# Mutating a minibinder against a GntR family regulator

The target is a GntR family transcriptional regulator from Actinomycetes.

Target sequence: MTPPAPRSDRPIFLDLADQIADDILSGAYPPGARVPSTTELSVHFRINPATAGKAVNRLVDQGVLEKRRGVGMFVTANGPAILRTERQGSLLRSYVEPLLAEAKRLGMTTDDVVSLIRSHSAEQPQNASSTPTASEAQS

Starting binder sequence: SPIVRRLLRAARRFGRRAGRLGPRAFWREFRRLLREIEDAGDDVDPGDPELWNEWFAIQDEAWATYQRYESQ

The two are predicted to dock like this:
């Protein structure tokens, strides 16, 4: 698990929760996998256990993680889907809505914006990634 | 609650001893304490603010001990 990048404008527990979510979405913690406990997070990242607990509890409240008493914290079957839906909603609110608001100020229609997006995308030599997934062992 | 009081005593005892511990003993005892606090959290009701605040106070006590150890 990668340490969170510090940001002075956000609580640290949100950055930690986002990193755990990223690991779940990337497949590092698939459904049913055990994630690090609050203790393990605190020791590993050298953060207050109360802060690590807030991060984990946020994901539990969202239904992404579940606590199995005496065993640990586990990714729920629906965890990745919940995170994907939240990230798509965030994409809309954080990027698409501001883009459309600016386009309206510039006198651009939605079709103008779509044309701009398509034109820019055509200038990108990017193809769909098909990198084979190597086996990974992490402790 | 008796569990919270026991953990608070354990955290304070650890705080008094930590300066005399070598690194391996420190980390073993610190990790053990944090696991005991985390496991006790299963019985901490967030709807009971006094119990909830006491449980966080134990975590802050353990963290303060770590910070003092790191700064020596």
């Amino acid at each position: 698990m990668t340490p969170p990048a510090p940001r002075s404008d956000r609580p640290i527990f949100l950055d930690l929760a986002d990193q755990i979510a990223d690991d779940i979405l990337s497949g590092a913690y698939p459904p049913g996998a055990r994630v690090p406990s609050t203790t393990e997070l605190s020791v590993h990242f050298r953060i207050n256990p109360a802060t690590a607990g807030k991060a984990v509890n946020r994901l539990v409240d969202q239904g992404v993680l579940e606590k199995r008493r005496g065993v640990g914290m586990f990714v729920t079957a629906n965890g990745p889907a919940i995170l994907r839906t939240e990230r798509q909603g965030s994409l809309l609110r954080s990027y698409v809505e501001p883009l459309l608001a600016e386009a309206k100020r510039l006198g651009m229609t939605t079709d103008d914006v779509v044309s701009l997006i398509r034109s820019h995308s055509a200038e990108q030599p990017q193809n769909a990634s098909s990198t084979p997934t190597a086996s990974e062992a992490q402790s | 609650s008796p569990i919270v009081r026991r953990l608070l005593r354990a955290a304070r005892r650890f705080g008094r001893r930590a300066g005399r511990l070598g690194p391996r003993a420190f980390w073993r005892e610190f990790r053990r304490l944090l696991r005991e606090i985390e496991d006790a959290g299963d019985d901490v009701d967030p709807g009971d603010p006094e119990l909830w605040n006491e449980w966080f106070a134990i975590q802050d006590e353990a963290w303060a001990t770590y910070q003092r150890y790191e700064s020596q």

All structures and binding changes here come from a model's prediction of each variant's interface, not from measurement.

## 1. E38→M and D60→E

In the starting binder, the first reference, E38 hydrogen-bonds to the backbone of target T38 and T39 and to the T39 side chain. Binder D60 hydrogen-bonds to target N48. What do E38→M and D60→E do together?

Result: The pair is predicted to be very harmful, and the binder cannot be placed reliably. Methionine cannot reproduce glutamate's hydrogen bonds, a likely cause, though the longer acid at position 60 may contribute.

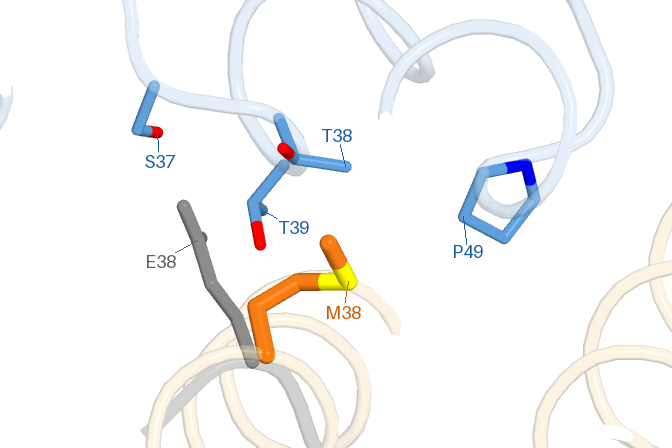
E38→M is overlaid on the reference pose, with the old side chain gray, the new one orange, and target S37, T38, T39 and P49 blue. The close-ups each come from a single predicted structure, whose polar contacts are dashed; only those that persist from model to model count as bonds in the text.

## 2. Q59→V

Q59, on the binder's third helix, rests against target P49 and A50 and hydrogen-bonds to the A50 backbone. How does Q59→V fare?

Result: This mutation is predicted to be strongly harmful, leaving no dependable bound arrangement. Valine is short and branched, with no amide, so it probably loses both the reach and the hydrogen bond.

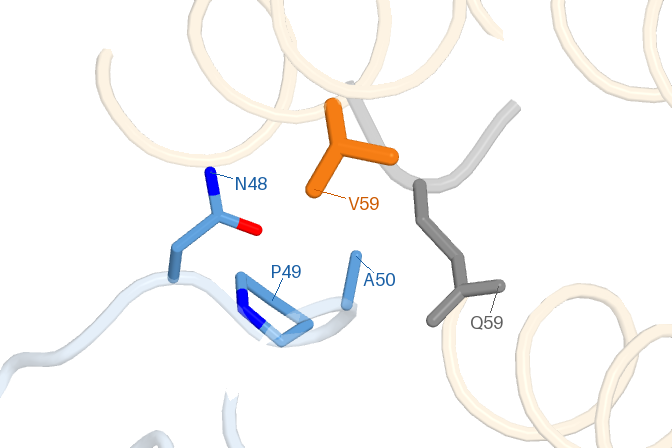
Q59→V is shown beside target N48, P49 and A50.

## 3. E38→A and Y66→E

Binder E38 bonds to target T38 and T39, while binder Y66 lies against target R46. What follows from E38→A with Y66→E?

Result: The combination is predicted to be very harmful, and its contacts are uncertain. Glutamate could in principle pair with R46, but any such benefit apparently fails to offset the loss of the E38 bonds and the aromatic ring.

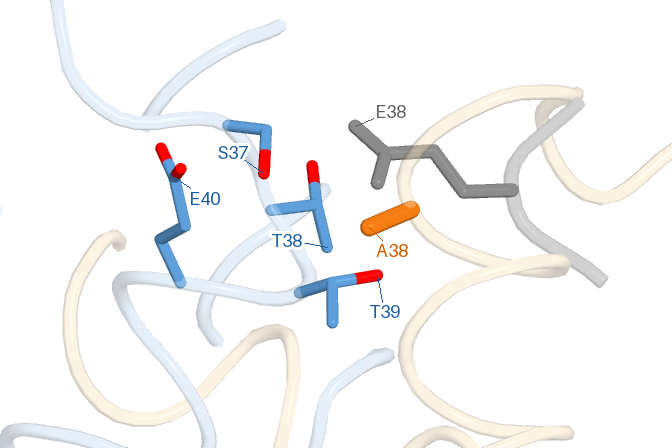
E38→A is laid onto the reference pose near target S37, T38, T39 and E40.

## 4. E38→N and W63→Q

Binder W63 spreads across target R46, I47, N48 and P49. What happens when W63→Q accompanies E38→N, at the position bonded to target T38 and T39?

Result: Together they are predicted to be highly harmful, with no convincing placement. Glutamine lacks tryptophan's broad face, and asparagine lacks glutamate's length and charge. Either loss could be responsible.

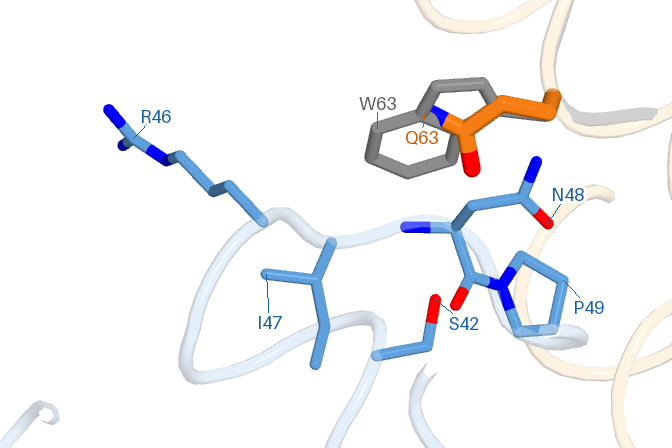
W63→Q appears on the reference pose with target S42, R46, I47, N48 and P49.

## 5. E38→D

Binder E38 reaches from the second helix to target T38 and T39. What is the effect of E38→D, which keeps the charge on a side chain one carbon shorter?

Result: Even this conservative mutation is predicted to be very harmful, and no clear complex emerges. Charge alone seems insufficient: hydrogen bonds to a backbone demand precise distances, which aspartate probably cannot meet.

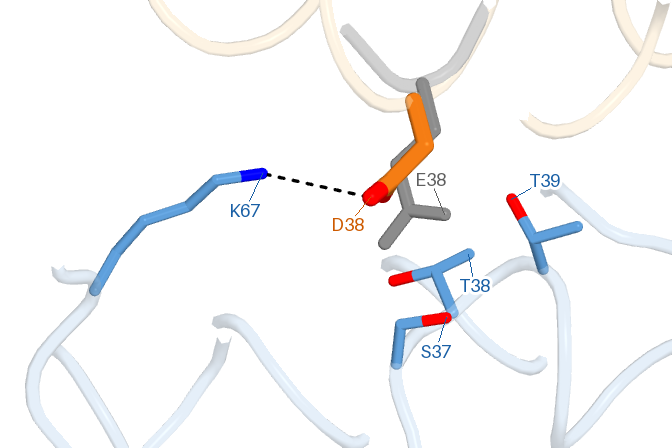
E38→D is shown with target S37, T38, T39 and K67.

## 6. Q59→I and Y66→E

Binder Q59 meets target P49 and A50, and binder Y66 meets target R46. How do Q59→I and Y66→E compare with the reference?

Result: They are predicted to be severely harmful, leaving the binder's position unresolved. Like valine, isoleucine cannot make glutamine's hydrogen bond to the A50 backbone. That may explain the outcome, although Y66→E could share the blame.

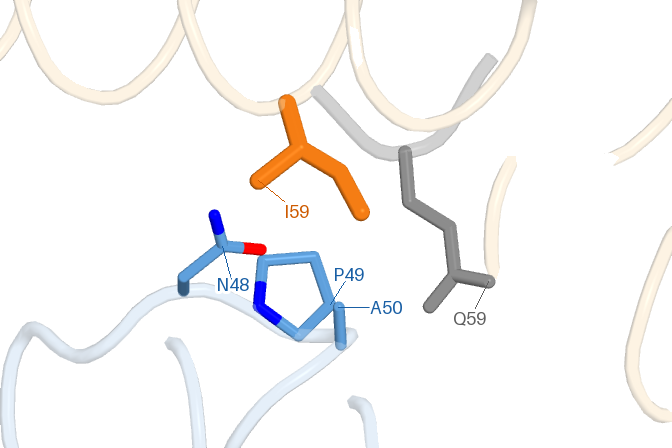
Q59→I is overlaid on the reference pose beside target N48, P49 and A50.

## 7. F56→W

F56, on the binder's third helix, sits against target A50. What does the larger ring of F56→W do?

Result: The enlargement is predicted to be very harmful, and the model finds no trustworthy fit. Space beside A50 may be too limited for tryptophan.

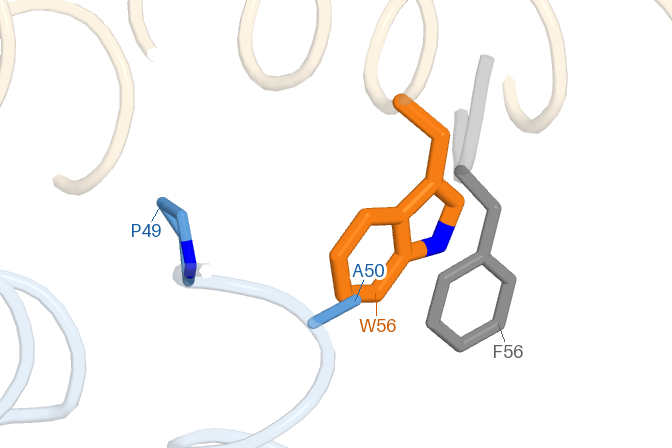
F56→W is shown next to target P49 and A50.

## 8. E38→H

Binder E38 accepts hydrogen bonds from target T38 and T39. How does E38→H, with another side chain capable of hydrogen bonding, perform?

Result: Histidine is predicted to be strongly harmful, with no reliable contacts to inspect. Its mostly neutral ring probably cannot imitate a carboxylate, whose two oxygens accept several bonds at once.

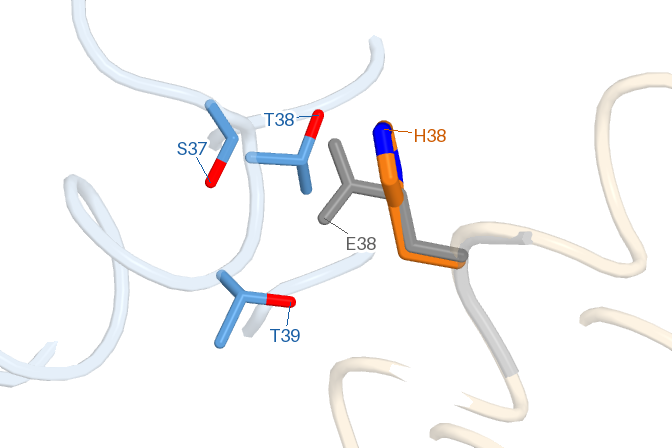
E38→H is placed on the reference pose near target S37, T38 and T39.

## 9. D42→K

Binder D42 forms a salt bridge with target K67 and leans on target R69. What comes of reversing its charge with D42→K?

Result: The reversal is predicted to be very harmful, and the bound arrangement becomes uncertain. Lysine presumably gives up the salt bridge and adds repulsion from both basic residues.

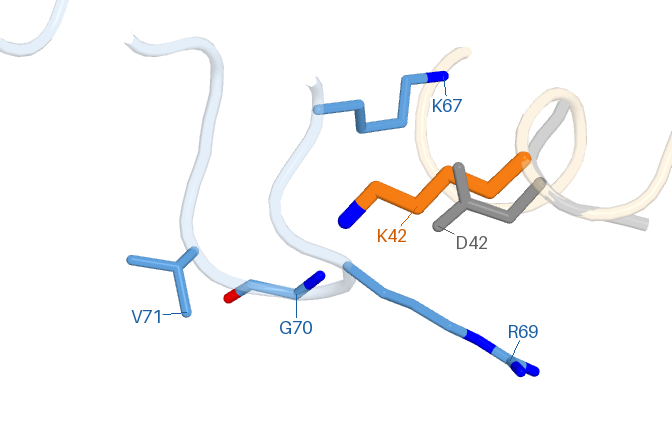
D42→K is overlaid on the reference pose with target K67, R69, G70 and V71.

## 10. R31→N and L34→N

Binder R31 touches target V43. Binder L34 nestles against target T39 and P49, and its backbone hydrogen-bonds to T39. What do R31→N and L34→N do?

Result: This pair is predicted to be highly harmful and yields no credible complex. Small polar asparagines probably cover this largely nonpolar patch poorly, though their separate effects are unknown.

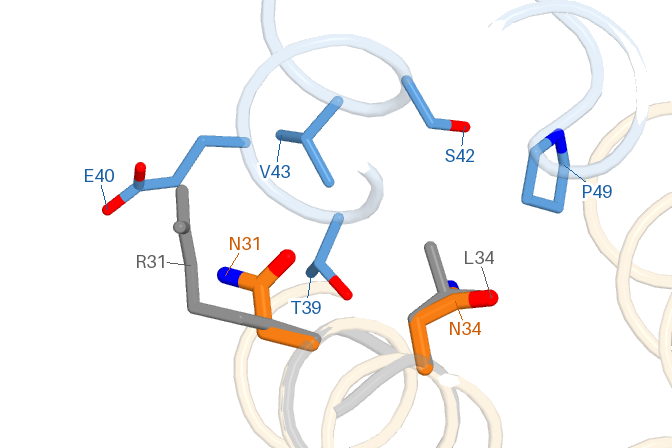
L34→N and R31→N appear on the reference pose beside target T39, E40, S42, V43 and P49.

## 11. F56→V

The ring of binder F56 contacts target A50. What does the smaller side chain of F56→V do?

Result: The mutation is predicted to be very helpful, and this variant becomes the reference. V56 only grazes A50, so added contact does not explain the gain. Taken with the tryptophan outcome, it suggests that bulk here hinders the rest of the interface from seating.

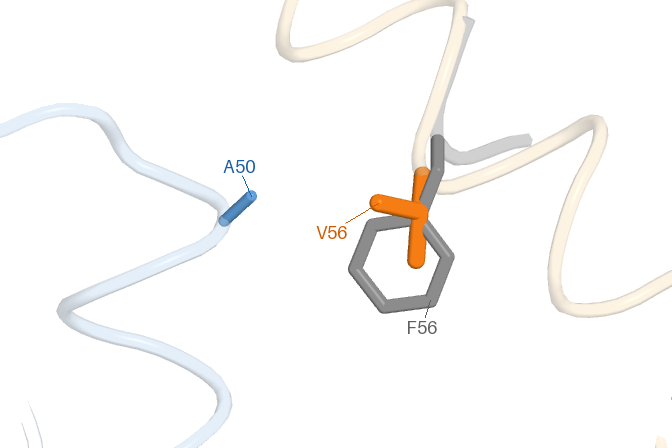
F56→V is shown beside target A50.

## 12. E38→N and Y66→W

In the reference carrying V56, binder E38 still bonds to target T38 and T39, while binder Y66 just brushes target R46. How do E38→N and Y66→W fare?

Result: They are predicted to be very harmful, with no settled placement. Losing E38 is the likelier cause, given the single mutations there, but tryptophan's part cannot be separated.

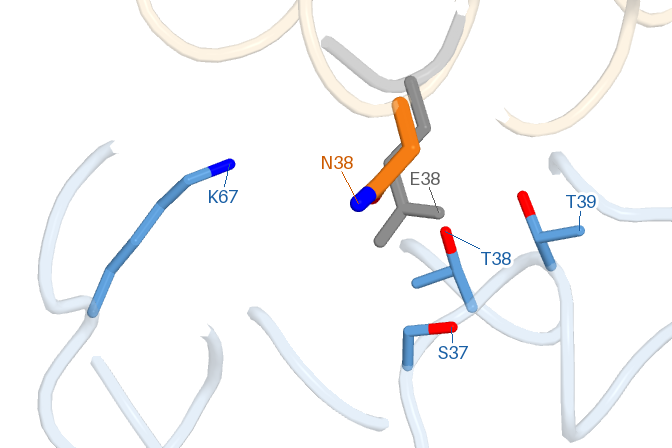
E38→N is laid onto the reference pose near target S37, T38, T39 and K67.

## 13. R31→I

R31, on the binder's second helix, now makes only glancing contact with target T39 and V43. What is the effect of R31→I?

Result: Isoleucine is predicted to be helpful and joins V56 in the reference. I31 sits against V43, and binder R35 regains contact with T39. A compact hydrophobic side chain probably suits the target's valine better than a flexible, charged one.

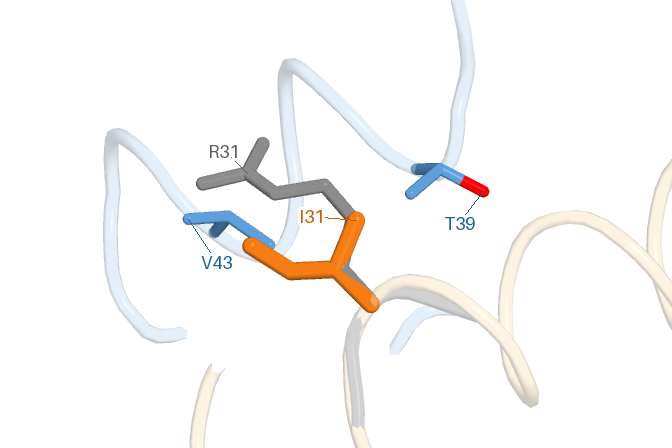
R31→I is shown with target T39 and V43.

## 14. D42→V

Binder D42 pairs with target K67 and touches target R69. What happens when D42→V makes this position neutral?

Result: Valine is predicted to be strongly harmful, and the binder has no dependable position. Since it introduces no positive charge, losing the acid may be enough to explain both this outcome and that of lysine.

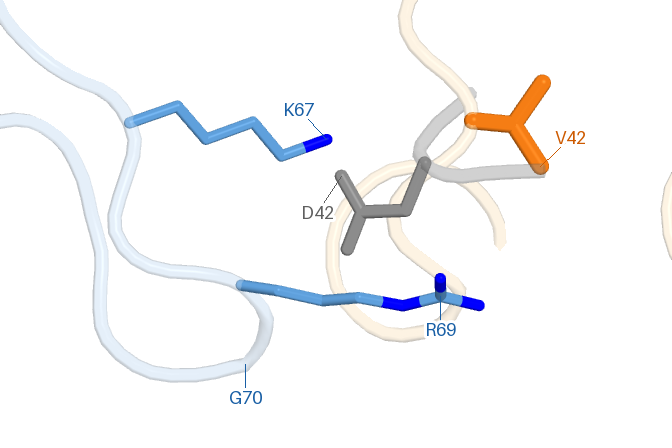
D42→V is shown near target K67, R69 and G70.

## 15. W27→R and D43→R

Binder W27 lies against target V43 and R46, and binder D43 forms a salt bridge with target R69. What do W27→R and D43→R change?

Result: The pair is predicted to be harmless, about level with the reference, and is not carried forward. R27 only skims V43, and R43 has no lasting target contact. Binder E70 gains a salt bridge with target R46, which may compensate, or the lost contacts may simply matter little.

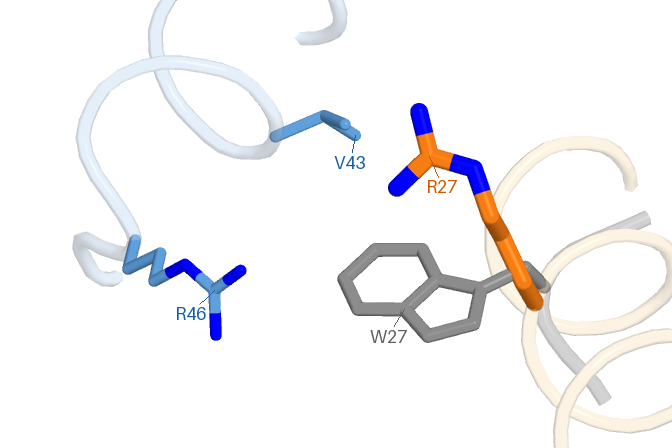
W27→R is shown beside target V43 and R46.

## 16. F30→Y and Y66→F

Binder F30 has no consistent target contact, while binder Y66 rests on target R46. What follows when F30→Y adds a hydroxyl and Y66→F removes one?

Result: The exchange is predicted to be helpful, and both mutations enter the reference. Y30 lightly touches target S42 and P49, F66 stays against R46, and binder W27 loses its R46 contact. These small shifts do not clearly explain the gain, and neither mutation can be credited alone.

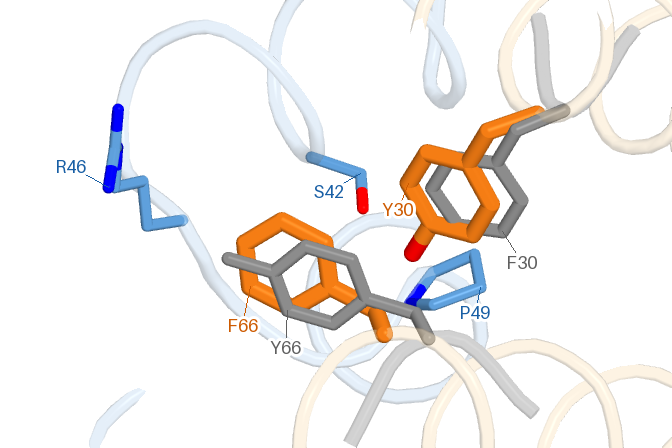
Y66→F and F30→Y are shown with target S42, R46 and P49.

## 17. E38→L and R68→F

Binder E38 bonds to target T38 and T39, whereas binder R68 makes no regular contact. How does E38→L with R68→F fare?

Result: These mutations are predicted to be very harmful, leaving the complex poorly defined. Leucine's inability to form side-chain hydrogen bonds is the probable cause, although R68→F is not tested alone.

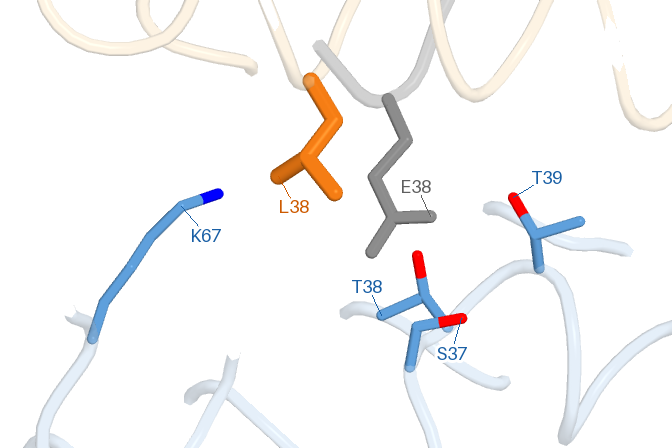
E38→L is overlaid on the reference pose with target S37, T38, T39 and K67.

## Which variant ranks highest?

Variant 16, carrying F30→Y, R31→I, F56→V and Y66→F, ranks highest. Its interface is modelled with confidence and is predicted to be far better than that of the starting binder.

Final binder sequence: SPIVRRLLRAARRFGRRAGRLGPRAFWREYIRLLREIEDAGDDVDPGDPELWNEWVAIQDEAWATFQRYESQ

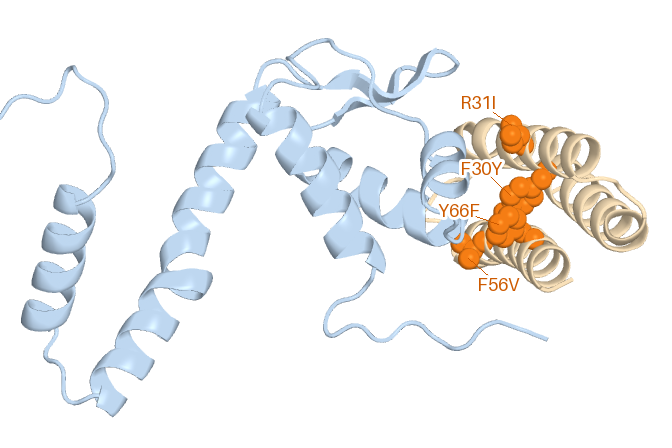
The final complex shows the target in pale blue and the binder in pale orange, with mutated side chains as orange spheres.

## What does this target want from a binder?

The predictions favor precise polar contacts: glutamate at binder position 38 for target T38 and T39, aspartate at 42 for target K67, and glutamine at 59 for the backbone of target A50.

Around these, they favor compact hydrophobic side chains, with isoleucine at binder position 31 against target V43 and valine at 56 near target A50. The best variant also keeps binder L34 and W63 against target P49, and combines binder Y30 with an F66 ring against target R46, though the evidence for these comes only from paired mutations. Binder positions 27 and 43 appear more tolerant, at least when changed together.

The predictions argue against replacing binder E38, even with aspartate, removing or reversing the charge at 42, putting a branched hydrophobic residue at 59, and placing a bulky ring at 56.